Scientist: The target is a DUF385 domain-containing protein from Pseudonocardiaceae.

Target sequence: MTTVTTAGRWVNKIAMPLVRKFSRWPSTTGRLGMAVLSYRGHRSGRHFSLVVGFHRTSDGIVIKVQLPDRKRWWRNFRHQRRAATLEVAGEQRTGDALATRDDQGHVHVHIDFD

Starting nanobody, numbered sequentially along the chain: QLQLQESGPGLVKPSETLSLTCTVSGGSVSDEYYYSGWIRQPPGKGLEWIGHIDYRGRTIYNPSLENRVTISVDTSKNQFSLKLSSVTAADTAVYYCARLESLDNLIDHRGQGTLVTVSS

Here is the predicted structure of the unmutated complex.
């Protein structure tokens, strides 16, 4: 169960032509995307892959971390931007991820693509 | 030791249903700490998550595929399955079954993969 599916439908698209502009990445399906996120842990050097839900932003994508205090993966990105790869619908993009925690305790991982 | 093995036809005709089974050994499809899932890789492209099912039978599917995908579990055989309906050439891919940790959705184990070609 993911809560992200509803939020992603409202991606603001100003003057979006309807012809084949739905590219593979970000495709029409990528607006309410589920993806494989991959990165190398900065302390261990190990590779990790996980399934994440994401929403598009004006500059990239954002992942809302569910139950952030129980999870370890987002801490790889807590203090500085670090490389991560996102795979959506067979298309792959690499970017820099940064985790932020807001004043309500919610954690978001923002990825800006190269 | 935990193993996942894909089985099913390697050739499927357009408009038909792709059907695969994953047999799990060394672990249980009923384990509350894991999801049973499917991932595919089209030729020359990256991975695409298809969906997964938890120990209670609850499913989550990639929105891009959800109207064509069914994942189910057979606890008596320790297996889970994928059905993808109305296939086209775009569904040609290597299909992997996977075991994900339920807390982080980390891919803990993945099968060796099986190529399914959609062709007339």
């Amino acid at each position: 169960m993911t809560t992200v599916t509803t939020a992603g439908r409202w991606v603001n698209k100003i003057a979006m032509p309807l012809v084949r502009k739905f590219s593979r990445w970000p495709s029409t399906t990528g607006r309410l995307g589920m993806a494989v996120l991959s990165y190398r842990g900065h302390r261990s050097g190990r590779h990790f892959s996980l399934v994440v839900g994401f929403h598009r932003t004006s500059d990239g994508i954002v992942i809302k971390v569910q139950l952030p205090d129980r999870k370890r993966w987002w801490r790889n990105f807590r203090h500085q931007r670090r490389a991560a790869t996102l795979e959506v619908a067979g298309e792959q993009r690499t970017g820099d991820a940064l985790a932020t925690r807001d004043d309500q305790g919610h954690v978001h991982v923002h990825i800006d693509f190269d | 030791q935990l193993q996942l093995q894909e089985s099913g036809p390697g050739l499927v005709k357009p408009s038909e249903t792709l059907s695969l089974t994953c047999t799990v050994s060394g672990g249980s499809v009923s384990d509350e700490y894991y999801y049973s899932g499917w991932i595919r890789q089209p030729p020359g492209k990256g991975l695409e998550w298809i969906g997964h099912i938890d120990y209670r039978g609850r499913t989550i599917y990639n929105p891009s595929l959800e109207n064509r995908v069914t994942i189910s579990v057979d606890t008596s055989k320790n297996q889970f399955s994928l059905k993808l309906s109305s296939v086209t050439a775009a569904d040609t891919a290597v299909y992997y079954c996977a075991r994900l940790e339920s807390l982080d959705n980390l891919i803990d184990h993945r099968g060796q993969g099986t190529l399914v070609t959609v062709s007339s």

Colleague: All the structures and binding effects we discuss are computed, not measured.

Scientist: What does Asp104→Leu, in the binder's CDR3 loop, do?

Colleague: It is predicted to be severely damaging. Asp104 lies against the target's Lys71 and Trp73, and with leucine there the model finds no reliable binding arrangement. The side chains are similar in size, so the lost negative charge or polarity may be what matters. The starting design remains our reference, the best design so far.

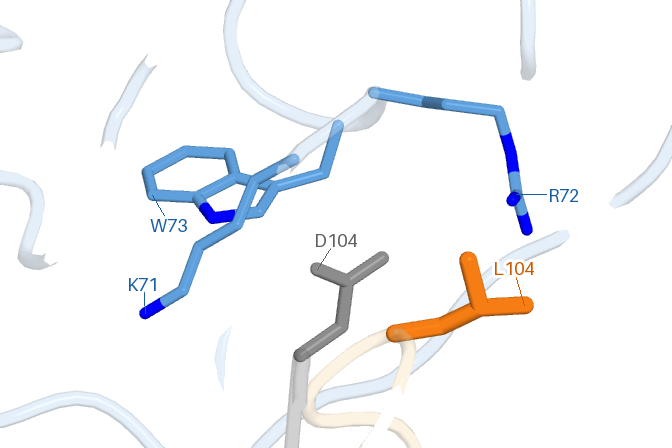
Binder Asp104→Leu overlaid on the reference pose, with the old side chain gray, the new one orange, and target Lys71, Arg72 and Trp73 blue. Each close-up shows one of several predicted models, with close polar atoms joined by dashes; some don't hold up in repeat predictions, and the text doesn't count them.

Scientist: How about Leu106→Arg, in the same loop?

Colleague: Predicted binding is improved, and this becomes the reference. The binder repositions, with arginine touching the same target strand residues as leucine, Phe48 and Leu50. Its long, flexible stem may fit that hydrophobic surface more comfortably, but the contacts alone do not explain the gain.

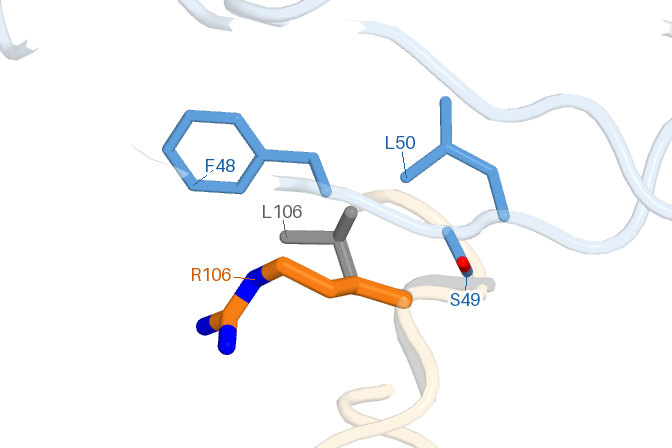
Binder Leu106→Arg beside target Phe48, Ser49 and Leu50.

Scientist: With Arg106 carried forward, what comes of mutating its neighbour, Ile107→Thr?

Colleague: Predicted binding is greatly reduced. Ile107 rests against the target's Ser49, and their backbones are hydrogen-bonded. The threonine variant cannot be placed with confidence. Threonine has the same backbone groups and similar branching, which suggests that isoleucine's hydrophobic bulk helps support the pairing.

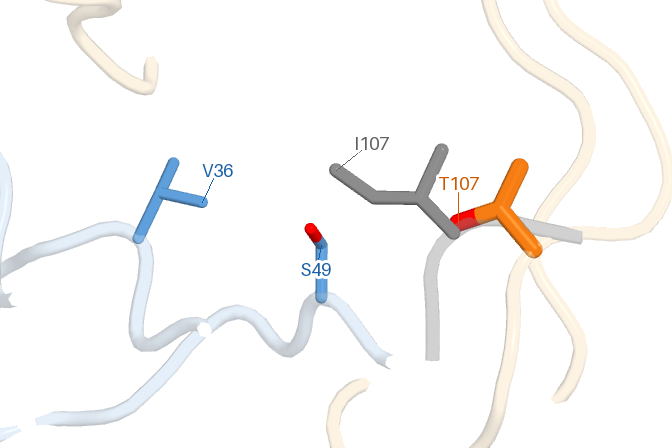
Binder Ile107→Thr overlaid on the reference pose, near target Val36 and Ser49.

Scientist: The next step is Arg106→Lys. How does the binder fare?

Colleague: It is predicted to bind more weakly. Arginine reaches both Phe48 and Leu50 on the target, whereas lysine keeps only Phe48. As the binder moves, its Asp104 also trades contact with target Trp73 for Lys71. Positive charge alone seems not to account for arginine's advantage, and Arg106 stays.

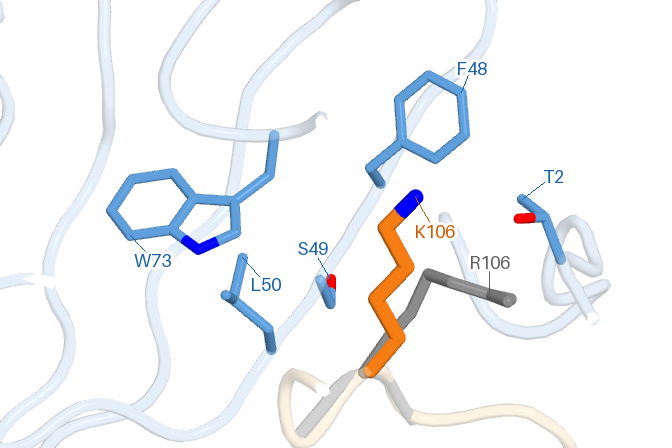
Binder Arg106→Lys, with the reference overlaid on the new pose, near target Phe48, Leu50 and Trp73.

Scientist: What happens with Asp104→Tyr in the binder?

Colleague: The predicted damage is large. In this reference Asp104 contacts the target's Trp73, while the tyrosine variant has no dependable placement. Aromatic rings can stack with tryptophan, but any such benefit here is probably outweighed by the added bulk or the missing carboxylate.

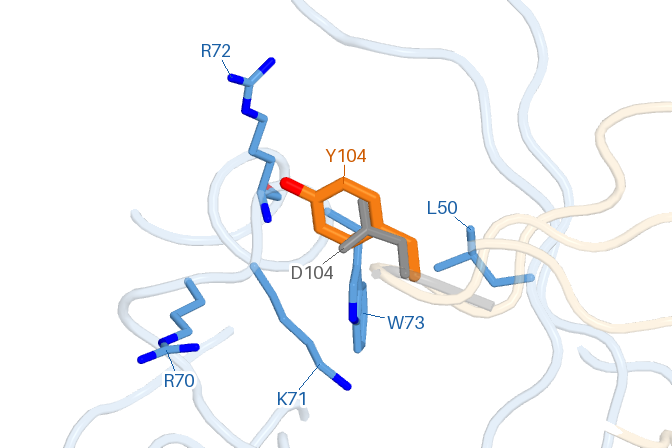
Binder Asp104→Tyr overlaid on the reference pose, with target Leu50, Arg70, Lys71, Arg72 and Trp73.

Scientist: And Leu100→Arg, earlier in CDR3?

Colleague: That variant is predicted to bind far more weakly. Leu100 makes a hydrophobic contact with Val51 on a target strand, and with arginine no convincing complex emerges. Valine's side chain offers nothing to offset a charge, so partly burying arginine there would plausibly be costly. Leu100 is kept.

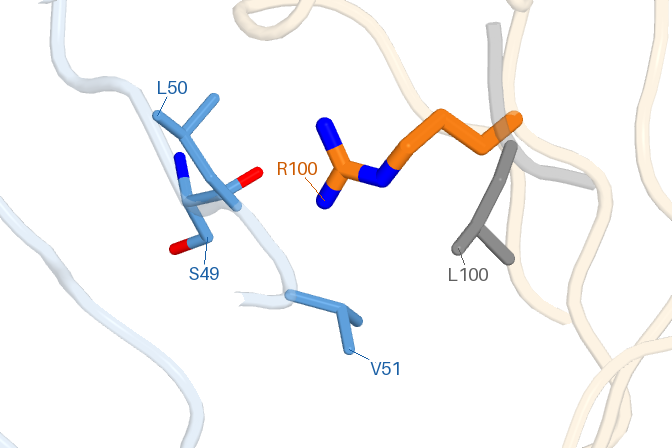
Binder Leu100→Arg overlaid on the reference pose, beside target Ser49, Leu50 and Val51.

Scientist: How does the binder respond to Arg106→Val?

Colleague: Predicted binding is reduced. The binder settles differently, and valine touches the target's Leu50 but loses Phe48. It is probably too short to span both as arginine does, so being hydrophobic does not appear sufficient here.

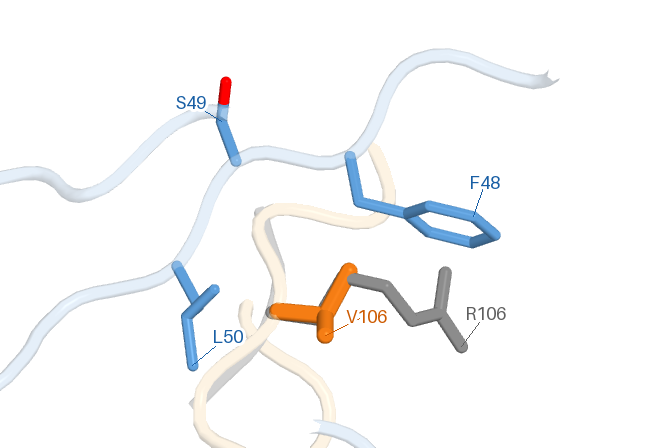
Binder Arg106→Val against target Phe48, Ser49 and Leu50.

Scientist: What about Asn105→Ile, also in CDR3?

Colleague: It is predicted to be highly damaging. Asn105 sits against the target's Val51 and hydrogen-bonds to that residue's backbone through both its own backbone and its side chain. With isoleucine, the binding arrangement becomes uncertain. A hydrocarbon side chain cannot replace the amide's hydrogen bond, which likely matters more than offering valine a hydrophobic partner.

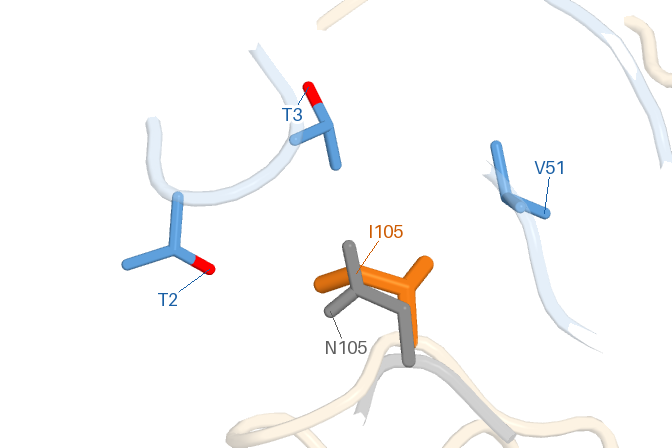
Binder Asn105→Ile with target Thr2, Thr3 and Val51.

Scientist: Where does Ile107→Gln leave the binder?

Colleague: Its predicted binding is sharply reduced. Isoleucine's contact and backbone pairing with target Ser49 give way to a complex the model cannot settle. Glutamine is longer than threonine, but both are polar, which strengthens the inference that this position prefers a nonpolar side chain.

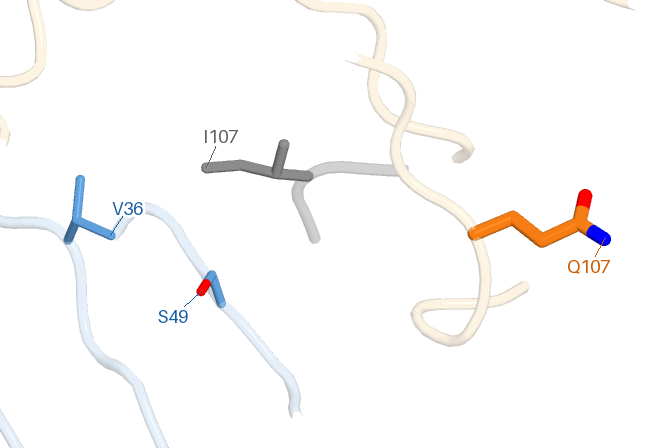
Binder Ile107→Gln overlaid on the reference pose, near target Val36 and Ser49.

Scientist: What is the prediction for Asp104→Phe in CDR3?

Colleague: The binder is expected to bind much more weakly. Aspartate touches target Trp73, but phenylalanine yields no trustworthy structure to compare. Since it is tyrosine without the hydroxyl, that group is unlikely to explain the tyrosine result. Both put a large, neutral ring in place of a small acid.

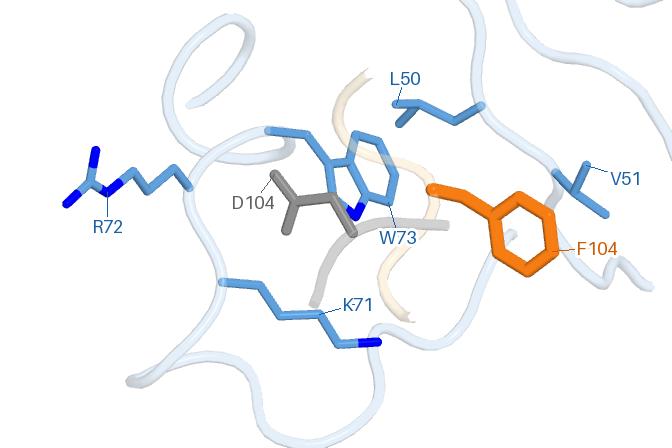
Binder Asp104→Phe overlaid on the reference pose, near target Lys71, Arg72 and Trp73.

Scientist: And the adjacent binder position, with Leu103→Glu?

Colleague: This step is predicted to be damaging. Leu103 lies along Arg70, in a helical part of the target, whereas glutamate only grazes Arg70 and Lys71. The binder moves, and its Arg106 loses target Leu50. An acid might seem a natural partner for these basic residues, but their side chains also have hydrocarbon stems, and leucine may be making use of that surface on Arg70.

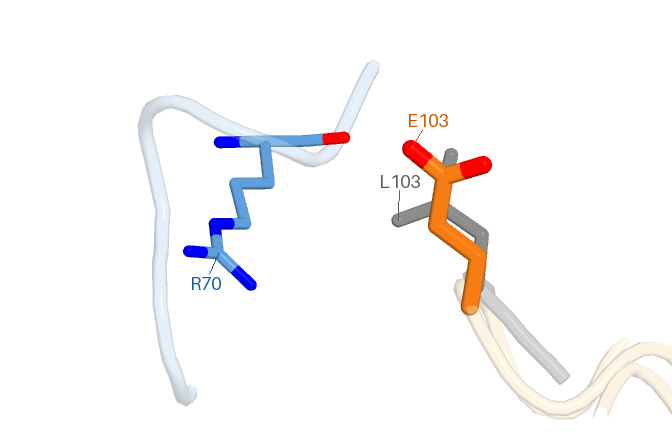
Binder Leu103→Glu beside target Arg70.

Scientist: What does Arg106→Met do to the binder?

Colleague: It is predicted to bind more tightly, so Met106 enters the reference. Like arginine, methionine contacts target Phe48 and Leu50. In the adjusted arrangement, binder Asp104 regains target Lys71, while the framework's Pro63 loses target Met34. A plausible reading is that methionine combines reach and flexibility with an uncharged end suited to this hydrophobic patch.

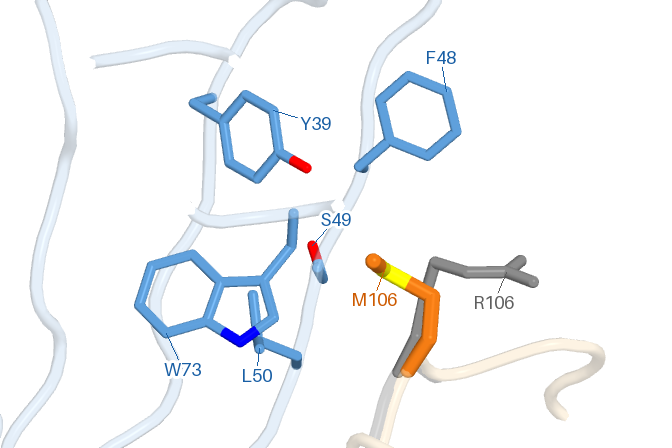
Binder Arg106→Met, with the previous reference overlaid on the new pose, near target Tyr39, Phe48, Leu50 and Trp73.

Scientist: From there, how does Met106→His compare?

Colleague: Predicted binding is reduced, and methionine stays. With the binder repositioned, histidine keeps target Phe48 and Leu50, touches Trp73 as well, and hydrogen-bonds to the target's Tyr39. Those added contacts do not explain the decline. Perhaps the rigid, polar ring costs more to accommodate and strip of water than it returns.

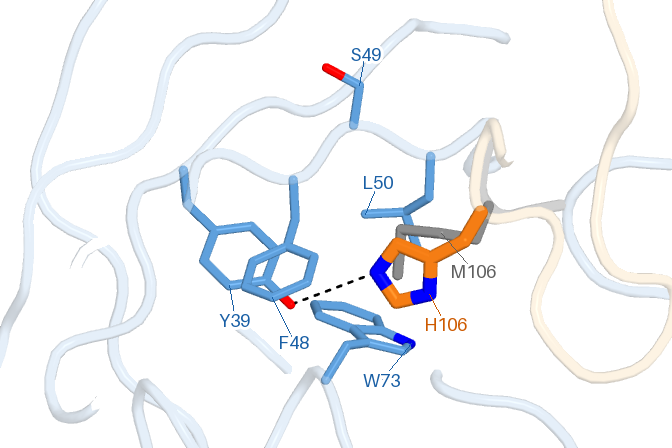
Binder Met106→His among target Tyr39, Phe48, Leu50 and Trp73.

Scientist: What happens with Asp104→Glu in the binder?

Colleague: The mutation is predicted to be advantageous, and it joins Met106 in the reference. The binder adjusts its position, and glutamate keeps aspartate's contacts with target Lys71 and Trp73 while adding hydrogen bonds to the backbone of Arg72 and Trp73, both helical residues. Its extra methylene group probably brings the carboxylate within reach of those backbone NH groups.

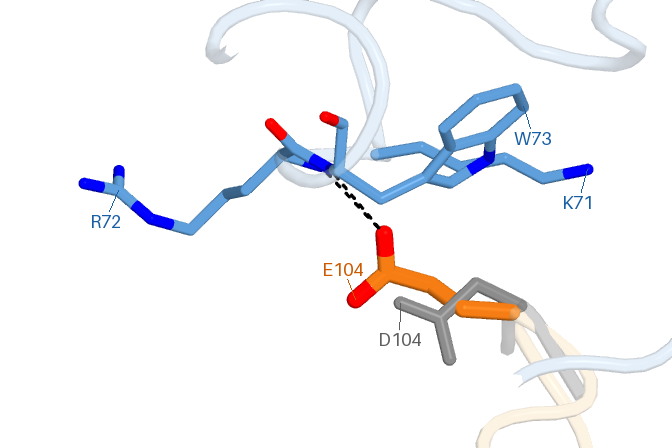
Binder Asp104→Glu beside target Lys71, Arg72 and Trp73.

Scientist: And Glu104→Met at that same position?

Colleague: Predicted binding is drastically reduced. Glutamate is hydrogen-bonded to the target backbone at Arg72 and Trp73, and the methionine variant has no credible docking arrangement. Methionine offers comparable length but is a poor hydrogen-bond acceptor, so reach seems useful here only with suitable chemistry at the tip.

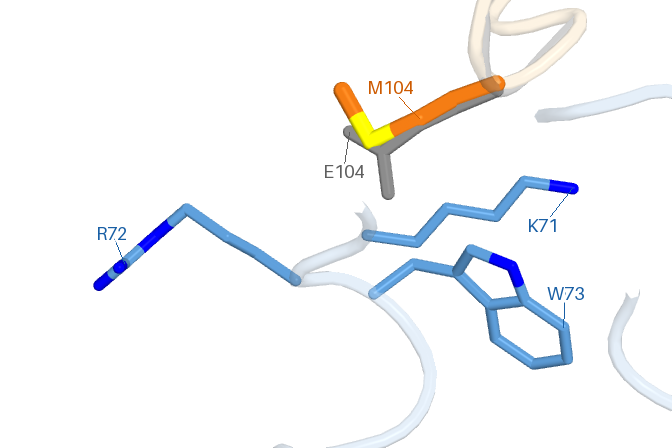
Binder Glu104→Met overlaid on the reference pose, with target Lys71, Arg72 and Trp73.

Scientist: How does the binder fare with Glu104→Val?

Colleague: It is predicted to bind far more weakly. Valine still touches target Lys71 and Trp73, but glutamate's hydrogen bonds disappear. The binder also moves, separating its Leu103 from target Arg70. The cost may therefore combine lost polar bonding with disturbance of the neighbouring residue.

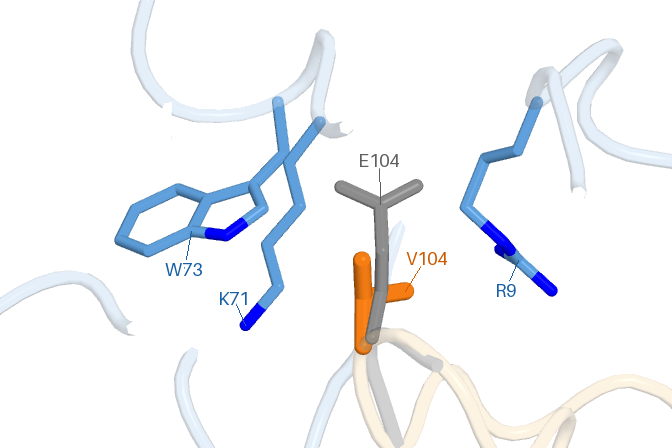
Binder Glu104→Val, with the reference overlaid on the new pose, near target Arg9, Lys71 and Trp73.

Scientist: What about Glu104→Ala?

Colleague: That is predicted to be damaging, though less so than valine or methionine. Alanine retains target Lys71 but gives up the Trp73 contact and the hydrogen bonds to the backbone. The binder stays in place, suggesting that a small side chain is easier to accommodate here than a larger nonpolar one. The reference keeps Glu104.

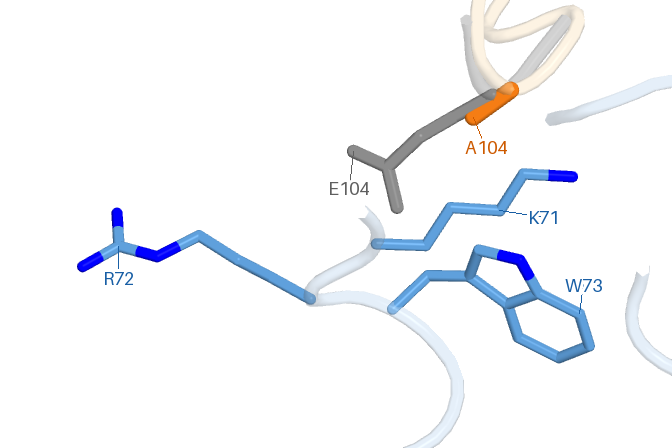
Binder Glu104→Ala beside target Lys71, Arg72 and Trp73.

Scientist: With Glu104 and Met106 now in the binder, what does Ile107→Thr do?

Colleague: Once again, it is predicted to be severely damaging. Isoleucine still lies against target Ser49 with their backbones paired, and threonine again leaves the binder's placement unresolved. The gains at nearby positions apparently do not compensate for losing isoleucine.

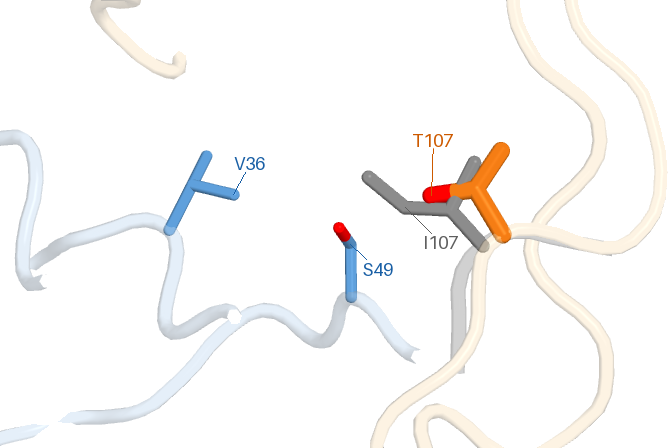
Binder Ile107→Thr overlaid on the current reference pose, near target Val36 and Ser49.

Scientist: And Ile107→Ser?

Colleague: Predicted binding is greatly reduced. Where isoleucine makes close contact and a backbone hydrogen bond with target Ser49, serine gives no reliable complex. It is small, polar and less inclined to an extended backbone. Together with threonine and glutamine, it suggests that even a bond between backbones can depend on the side chain.

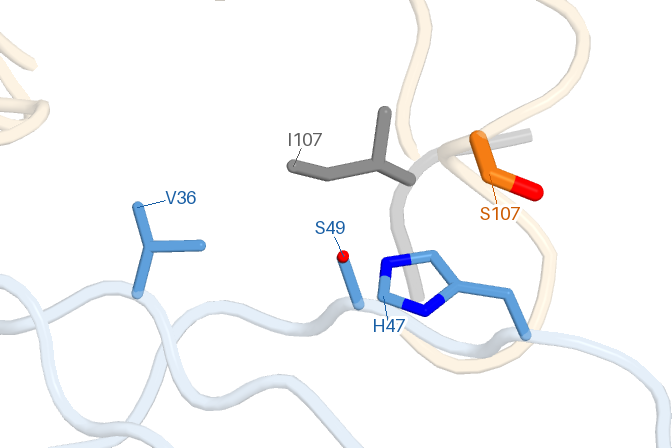
Binder Ile107→Ser overlaid on the reference pose, with target Val36, His47 and Ser49.

Scientist: Which design comes out best overall?

Colleague: The one carrying Asp104→Glu and Leu106→Met, the latter reached by way of arginine. It is predicted to bind much more tightly than the starting nanobody, and its interface is modelled with confidence.

Final sequence: QLQLQESGPGLVKPSETLSLTCTVSGGSVSDEYYYSGWIRQPPGKGLEWIGHIDYRGRTIYNPSLENRVTISVDTSKNQFSLKLSSVTAADTAVYYCARLESLENMIDHRGQGTLVTVSS

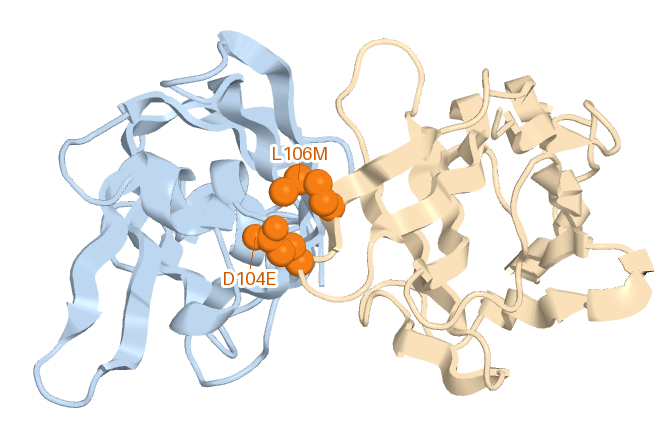
The final complex, with the target pale blue, the binder pale orange, and the mutated side chains Glu104 and Met106 as orange spheres.

Scientist: So what does this target want from a binder?

Colleague: The predictions favor a CDR3 that pairs with a target strand, backbone to backbone, with binder Asn105 opposite Val51 and binder Ile107 opposite Ser49. Asparagine's amide adds its own hydrogen bond, while position 107 appears to need hydrophobic bulk. The binder's Leu100 and Leu103 supply nonpolar contact with target Val51 and Arg70 respectively, although positions 100, 103 and 105 are each compared with only one alternative.

At binder position 104, they favor an acid long enough to reach the backbone of target Arg72 and Trp73, which glutamate provides. At 106, they favor a flexible side chain that covers both target Phe48 and Leu50, with methionine the best of those tried.

The framework also contributes. In the final model, binder Lys45 through Trp49 and Pro63 meet a target surface formed by Met34, Val36, Val51, Glu87, Ala89 and Gly90. No step mutates these positions, so their preferences remain open.

The predictions argue against nonpolar or aromatic replacements at binder position 104, polar ones at 107, isoleucine at 105, arginine at 100 and glutamate at 103. At 106, they disfavor lysine and valine, which cover only part of the patch, and histidine despite its added hydrogen bond.